# Editing a nanobody against a Pantoea DUF3225 protein

A phenylalanine on a β-strand, within reach of two binder loops, is the landmark of this site on a DUF3225 domain-containing protein from an unclassified Pantoea. The binder is a nanobody (VHH). All structures and binding outcomes described here come from computation, not experiment.

Target sequence: MIMNDPKTVREITDIVKAYDKALIENDLDAINAFFLNSEEIVRYGPNENLYGAKAIAAFRAARPAGPKPRSVTAIHVIVTGKDHAIAHTEFFTPDSDKCGRQTQCWSRFPDGWKIIGAHVSYIS

Starting nanobody: QVQLQESGGGLVQPGGSLRLSCAASGDVPSILVIGWYRQSPGKQRELVATITVLDLKYHVYSVKGRFTISRENAKNAWYLQMNSLKPEDTGVYYCHAKLSNLGSSWGQGTQVTVSS

Co-folded model of the target and the binder:
């Protein structure tokens, strides 16, 4: 099994940065496009469990102010083969000294890389 | 220990420009995030813009398109270019650093006054 192919690691790192930009700008179409359009994917947020692409999209549409801005300070990527990756980001929000962490499970599909699972937490 | 020094504030007319600078002394612990905050008279201190060690930038909606945060790696310095200034931008501007030891540091602030 190929591990951490440098081209694929760079590709995932760039996609994670693009996701962060879409999130900060509250670009709902761009954000939703990163997720696999499947009811089998799961996103665990700090205060919510979201089951399926429809629930994830509805959650973001229901936030009138959008997400809090965040400052991503680290991106850690592991790639197995050429079609699967886990990305971990560390971040801060302006109203907290606690480090936030997001894990995203990425898989390559014919139309590009998609998130198939995600988890966000804060160090307590 | 990291210490921050702001400069570049002053009095300008509406529509004018200013460039704020934030210089850091001390390299330990490492700076992960630089933020510019401002405090207008009678209001709480609010975020204006941030830039991370990964060169990821954010500007609040009220200043987006008018203000630009940047850094100069060779000088251990960060900047806030403020264009098309409005009276509402008046306040004390603070540089803030989030550090690798999870601590933080604030500068003492620089006054920006936008008035005719």
């Amino acid at each position: 099994m190929i591990m951490n192919d440098p081209k694929t690691v760079r590709e995932i790192t760039d996609i994670v940065k693009a996701y962060d930009k879409a999130l900060i700008e509250n670009d709902l179409d761009a954000i939703n496009a990163f997720f696999l359009n499947s009811e089998e994917i799961v996103r665990y947020g700090p205060n919510e469990n979201l089951y399926g692409a429809k629930a994830i999209a509805a959650f973001r549409a229901a936030r009138p102010a959008g997400p809090k801005p965040r400052s991503v300070t680290a991106i850690h990527v592991i790639v197995t083969g050429k079609d699967h990756a886990i990305a971990h980001t560390e971040f801060f929000t302006p109203d907290s000294d606690k480090c936030g962490r997001q894990t995203q499970c990425w898989s390559r599909f014919p139309d590009g890389w998609k998130i198939i699972g995600a988890h966000v937490s804060y160090i307590s | 220990q990291v210490q921050l020094q702001e400069s570049g504030g002053g009095l300008v007319q509406p529509g004018g420009s200013l460039r704020l600078s934030c210089a850091a002394s001390g390299d330990v612990p490492s700076i992960l995030v630089i933020g510019w905050y401002r405090q207008s008279p009678g209001k709480q201190r609010e975020l204006v813009a941030t830039i991370t060690v990964l060169d990821l930038k954010y500007h609040v909606y009220s200043v987006k398109g008018r203000f630009t945060i940047s850094r100069e790696n060779a000088k251990n310095a960060w900047y806030l270019q403020m264009n098309s200034l409005k009276p509402e931008d008046t306040g004390v501007y603070y540089c803030h650093a989030k550090l690798s030891n999870l601590g933080s540091s604030w500068g003492q602030g620089t006054q920006v006054t936008v008035s005719s």

Residues are numbered sequentially along each chain, without an antibody numbering scheme. The landmark is target Phe92, which meets the nanobody's CDR1 and CDR3, while CDR2 lies along the target strand from Ser71 to Ile75. Each step edits the nanobody and is compared with the working design, the best one so far.

## Y58E

What happens when glutamate replaces Tyr58 in CDR2?

The predicted effect is negative. The tyrosine ring rests against target Ile24 and Pro69, whereas the glutamate variant cannot be placed on the target with confidence. A charged carboxylate is probably a poor partner for these nonpolar residues, and Tyr58 stays.

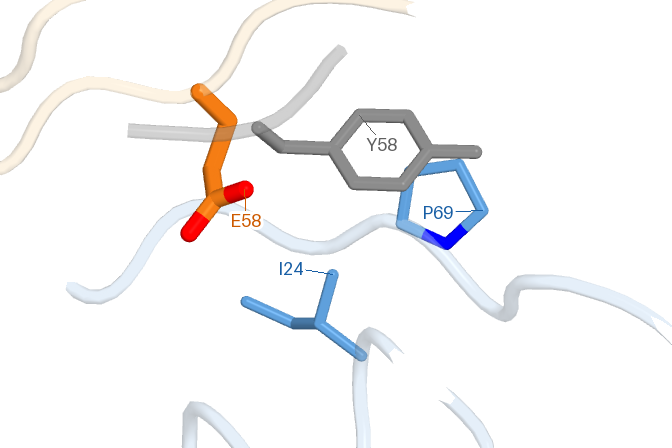
Y58E beside target Ile24 and Pro69, with the old side chain in gray, the new one in orange and target residues in blue. These views use one predicted model apiece and draw its polar contacts as dashes; the text follows the consensus of the predictions, so the two can differ.

## L32Y

How does tyrosine compare with Leu32 in CDR1?

The variant is expected to be a weaker binder. Leucine touches both Thr73 and Phe92 of the target, but tyrosine reaches only Thr73. Its longer, flatter side chain seems to fit this space less well, so the working design keeps leucine.

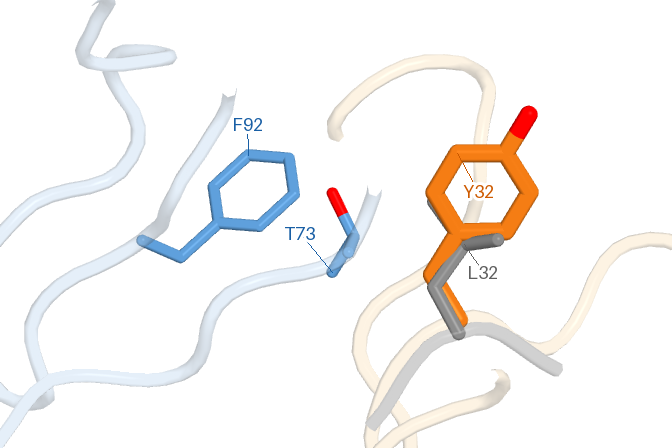
L32Y with target Thr73 and Phe92.

## I34V + L102F

What follows from valine at CDR1 position 34 together with phenylalanine at CDR3 position 102?

Predicted binding is essentially unchanged. Neither residue at position 34 makes lasting contact with the target. Phe102 keeps leucine's contact with target Phe92 and adds Cys99 and Ile123, yet the wider footprint brings the pair no evident gain. Neither edit is carried forward.

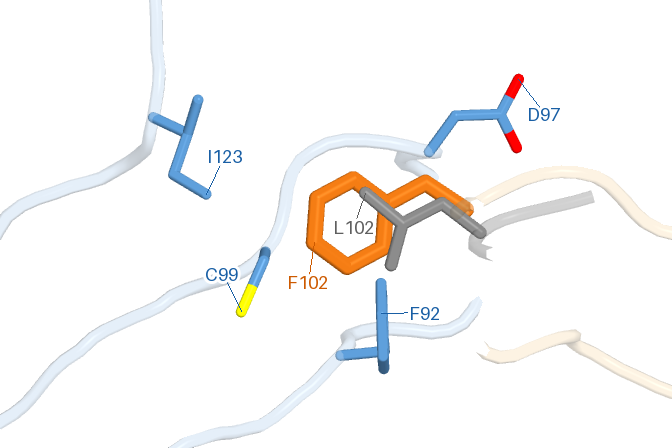
L102F among target Phe92, Asp97, Cys99 and Ile123.

## L56A

What does trimming Leu56 in CDR2 to alanine do?

This edit is computed to be strongly unfavorable. Leucine lies against target Lys17 and Val72, and with alanine the binding arrangement becomes uncertain. A methyl group is probably too short to bridge the lysine's hydrocarbon stem and the valine. Leu56 remains.

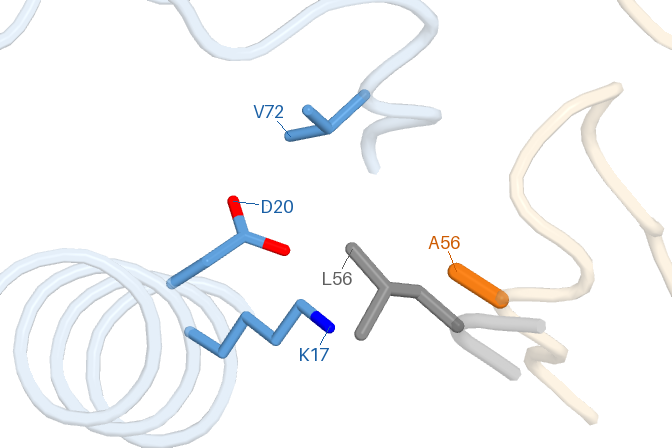
L56A near target Lys17, Asp20 and Val72.

## L54E

How does the design respond to glutamate in place of CDR2's Leu54?

The predicted effect is large and negative. Leucine spans target Val72, Thr73, Ala74 and Ile75, and no reliable complex emerges with glutamate. Pressing a charge against this mostly nonpolar stretch would strip away its water with little in return. The edit is dropped.

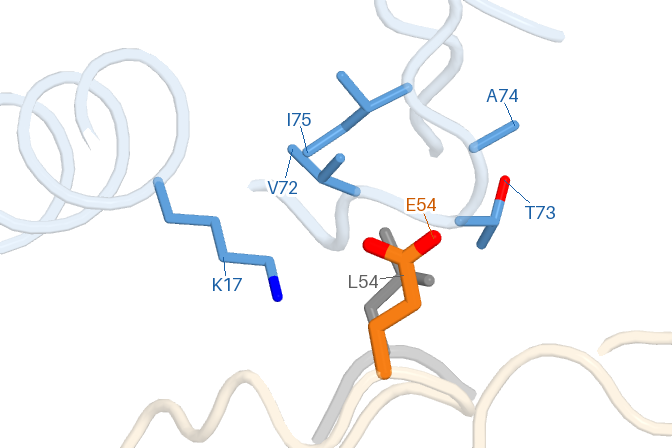
L54E, with the variant laid onto the earlier design's pose, beside target Lys17, Val72, Thr73, Ala74 and Ile75.

## T52S + K98R

What comes of pairing serine at CDR2 position 52 with arginine at CDR3 position 98?

The pair is computed to be favorable and becomes part of the working design. Ser52 keeps threonine's hydrogen bond to the backbone of target Val72, though it gives up the snug contact with Ser71 and Val72.

Binder Lys98 touches target Phe92 and forms a salt bridge with Asp97. Arginine stays against Phe92, rests on Asp97 without that salt bridge, and hydrogen-bonds to the backbone of target Ser96. Its broad guanidinium group may suit this loop, but because the edits arrive together, neither can be given the credit alone.

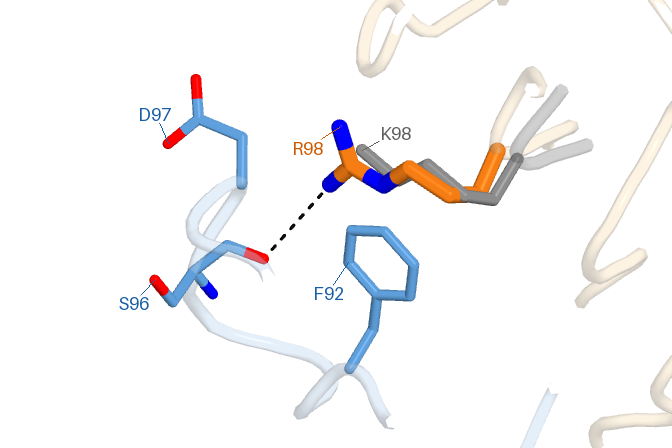
K98R with target Phe92, Ser96 and Asp97.

## Y58R

What is the effect of arginine in place of Tyr58 in CDR2?

A much weaker binder is expected. Tyrosine's fit against target Ile24 and Pro69 gives way to a complex that cannot be modelled confidently. Since both charges fare poorly here, the patch likely prefers an uncharged ring. The working design retains Tyr58.

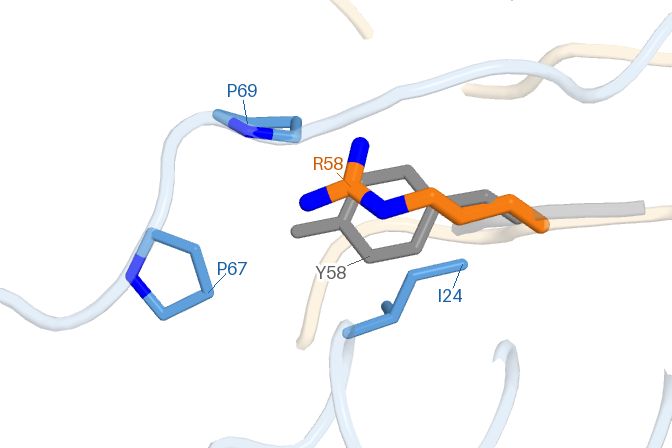
Y58R near target Ile24, Pro67 and Pro69.

## V33W + L54I

How do tryptophan at CDR1 position 33 and isoleucine at CDR2 position 54 fare together?

Their predicted effect is strongly negative, and both are discarded. Val33 sits against target Ser71 and Leu54 covers Val72 through Ile75, but the variant has no dependable placement. Tryptophan may crowd the strand, or isoleucine may branch in the wrong place; this step cannot separate the two.

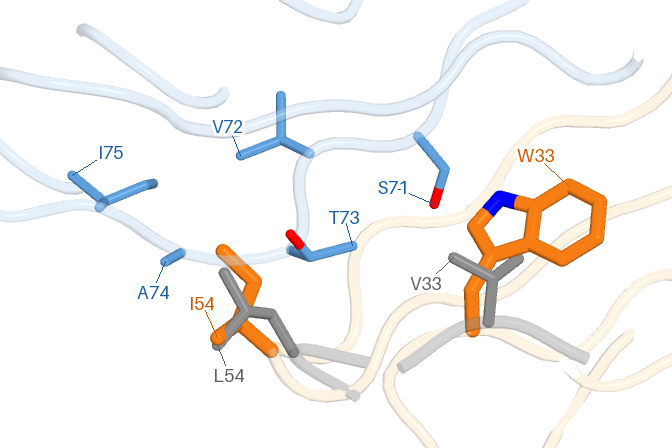
V33W + L54I along target Ser71, Val72, Thr73, Ala74 and Ile75.

## K57T

What does exchanging Lys57 in CDR2 for threonine do?

The computed effect is about neutral. Neither side chain engages the target consistently, which probably explains why removing the charge matters so little. With nothing gained, Lys57 stays.

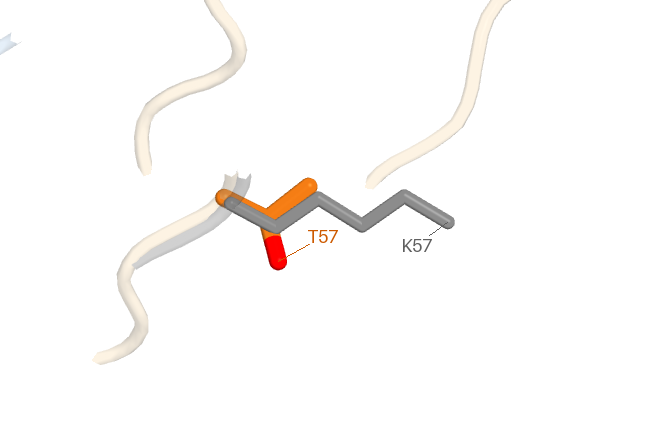
K57T, with no target residue close enough to be drawn.

## L102R

What happens when arginine replaces Leu102 in CDR3?

The variant is expected to be a stronger binder. Leucine contacts only target Phe92. Arginine preserves that contact, reaches Ile123, and hydrogen-bonds to the backbones of target Asp97, Ile123 and Ser124.

The likely advantage is its two-part chemistry: a hydrocarbon stem that lies on nonpolar residues, and a tip that donates hydrogen bonds to backbone carbonyls. Arg102 joins Ser52 and Arg98 in the working design.

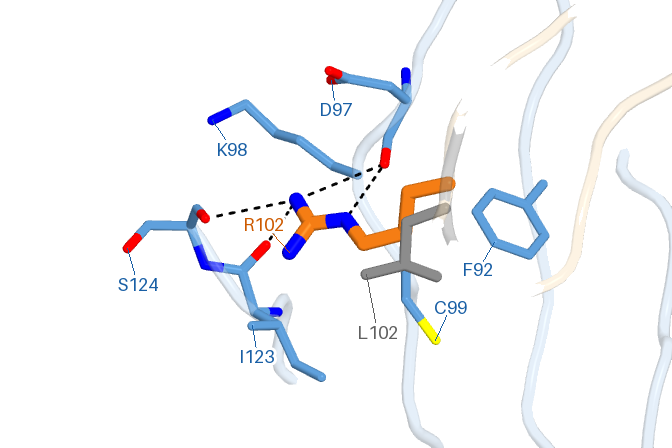
L102R among target Phe92, Asp97, Lys98, Cys99, Ile123 and Ser124.

## T50I

How does isoleucine compare with Thr50 in CDR2?

The edit is computed to be highly unfavorable and is not kept. Threonine only grazes target Ser71, and isoleucine brushes Arg70 and Ser71. Elsewhere, binder Arg102 loses its hydrogen bond to the backbone of target Asp97. The extra bulk might shift the nanobody, but these modest contact changes do not fully explain so large a loss.

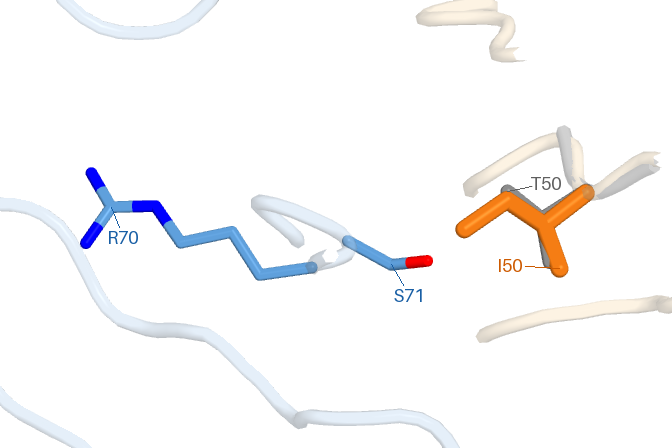
T50I beside target Arg70 and Ser71.

## L54V

What follows from shortening Leu54 in CDR2 to valine?

The predicted effect is sharply negative. Valine still touches target Val72 and Thr73 but falls short of Ala74 and Ile75. Being nonpolar is apparently not enough here, since leucine's reach and shape also seem to matter. The working design keeps Leu54.

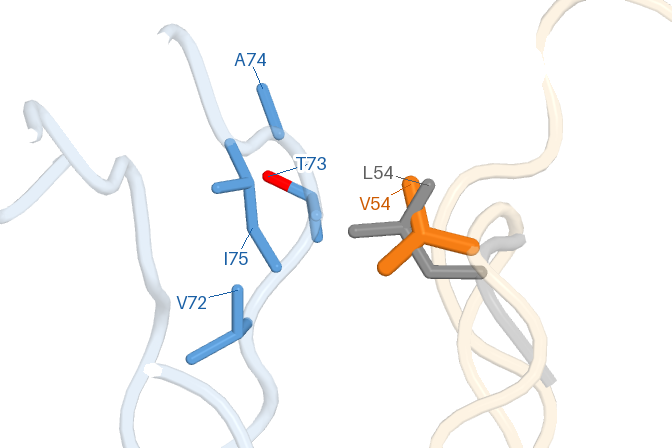
L54V with target Val72, Thr73, Ala74 and Ile75.

## R98Y

What does tyrosine do in place of Arg98 in CDR3?

This variant is expected to be a far weaker binder. Tyrosine retains the contact with target Phe92 but loses both the contact with Asp97 and the hydrogen bond to the Ser96 backbone.

Binder Arg102 changes too: it now touches target Cys99, leaves Phe92, and no longer bonds to the backbones of Asp97 and Ile123. This suggests that the residue at position 98 helps position its CDR3 neighbor. Arg98 stays.

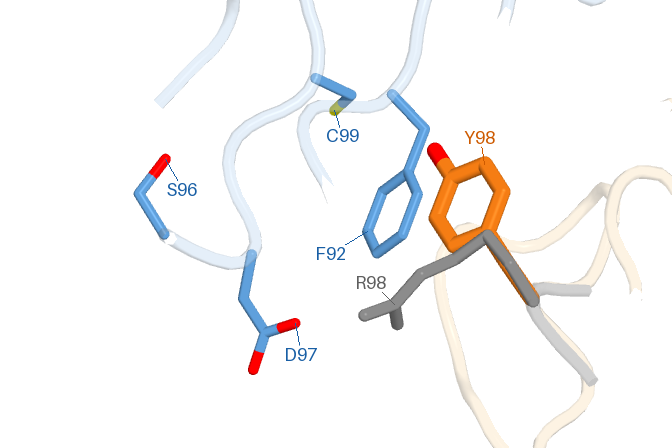
R98Y near target Phe92, Ser96, Asp97 and Cys99.

## R98K + R102F

How does CDR3 fare with lysine at position 98 and phenylalanine at position 102?

The combination is computed to be unfavorable, so both arginines remain. Binder Lys98 keeps the Phe92 contact and the Ser96 backbone bond, and forms a salt bridge with target Asp97. Phe102 touches target Phe92, Cys99 and Ile123, but its ring cannot make arginine's backbone hydrogen bonds. Their loss is a plausible cause, although the two edits are not tested separately.

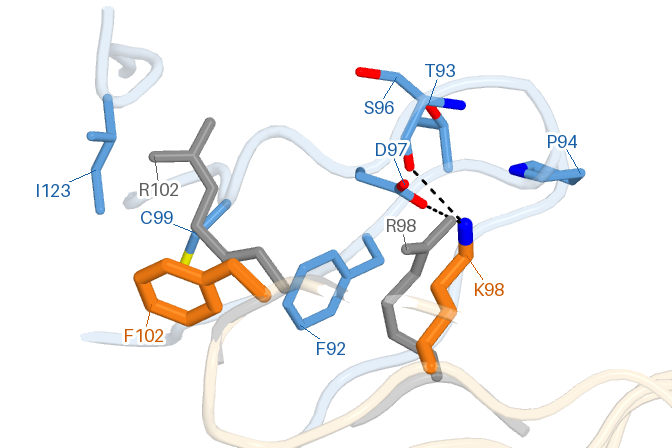
R98K + R102F with target Phe92, Thr93, Pro94, Ser96, Asp97, Cys99 and Ile123.

## L54D

What is the result of aspartate at CDR2 position 54?

A large negative effect is predicted. Leucine's coverage of target Val72 through Ile75 is replaced by an uncertain binding arrangement. Aspartate is both short and charged, so it probably combines the drawbacks of valine and glutamate. Leu54 is retained.

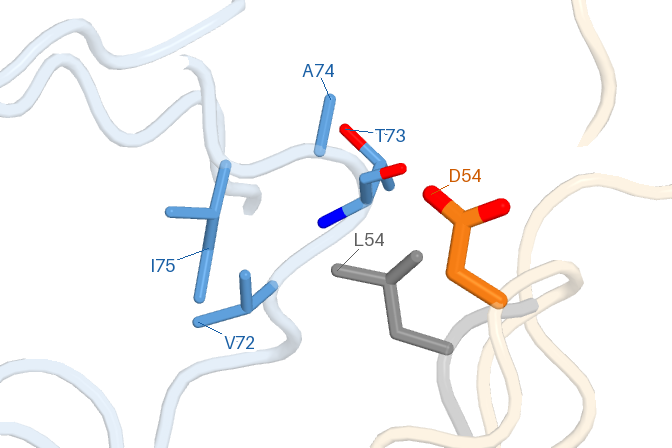
L54D along target Val72, Thr73, Ala74 and Ile75.

## S52N

What happens when asparagine replaces Ser52 in CDR2?

The change is computed to be very unfavorable. Serine hydrogen-bonds to the backbone of target Val72, while the asparagine variant yields no trustworthy complex. An amide can also form hydrogen bonds, but it may be too large to sit this close to the strand. Ser52 stays.

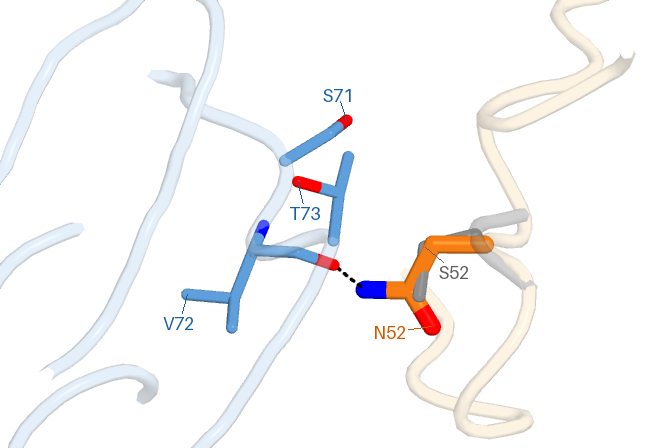
S52N beside target Ser71, Val72 and Thr73.

## R102S

How does serine compare with Arg102 in CDR3?

A weaker binder is expected, and the edit is set aside. Arginine's contacts with target Phe92 and Ile123 and its backbone hydrogen bonds give way to faint touches on Phe92 and Asp97. Serine is polar, but it appears too short to reach those backbone partners.

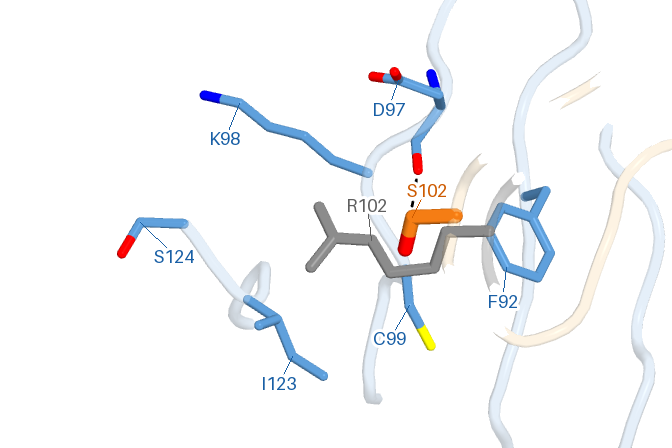
R102S among target Phe92, Asp97, Lys98, Cys99, Ile123 and Ser124.

## S52E

What does glutamate do in place of Ser52 in CDR2?

The predicted effect is strongly negative. Serine's bond to the target Val72 backbone is no longer assured, as the variant cannot be positioned reliably. Glutamate is larger, like asparagine, and its carboxylate cannot donate a hydrogen bond as a hydroxyl can. The working design keeps serine.

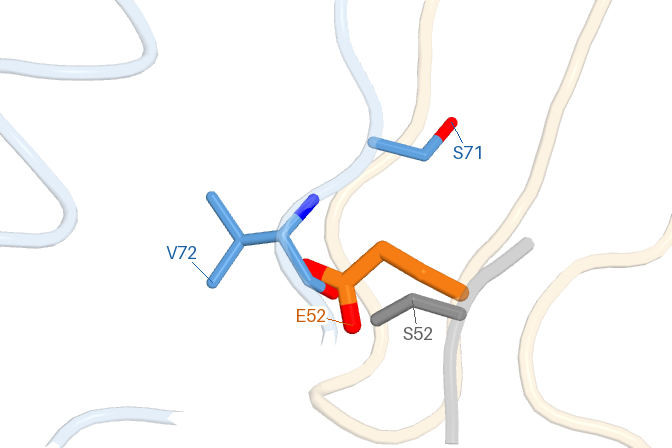
S52E with target Ser71 and Val72.

## What this target wants from a binder

The best design carries T52S + K98R + L102R. It is expected to be a much stronger binder than the starting nanobody, and its interface is modelled with confidence.

Final nanobody: QVQLQESGGGLVQPGGSLRLSCAASGDVPSILVIGWYRQSPGKQRELVATISVLDLKYHVYSVKGRFTISRENAKNAWYLQMNSLKPEDTGVYYCHARLSNRGSSWGQGTQVTVSS

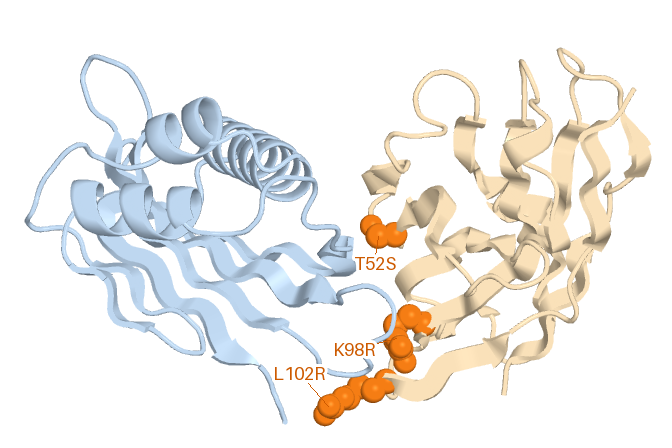
The whole final complex, with the target in pale blue, the binder in pale orange and side chains that differ from the start as orange spheres.

Around target Phe92, the predictions favor leucine over tyrosine at binder position 32, and long, positively charged hydrogen-bond donors in CDR3. Arg98 reaches the backbone of target Ser96, and Arg102 reaches those of Asp97, Ile123 and Ser124. Added aromatic bulk shows no benefit here, and tyrosine at 98 or serine at 102 is computed to cost binding.

In CDR2, the predictions favor closely fitted, uncharged side chains: Leu54 along target Val72 to Ile75, Leu56 against Lys17 and Val72, Tyr58 against Ile24 and Pro69, and a small hydroxyl at 52 for the Val72 backbone. Binder Val33, Leu47, Val53 and a salt bridge from Lys64 to target Glu25 complete the interface, though none is tested alone. The changes the predictions warn against are acids at 54, either charge at 58, shorter side chains at 54 or 56, asparagine or glutamate at 52, and isoleucine at 50.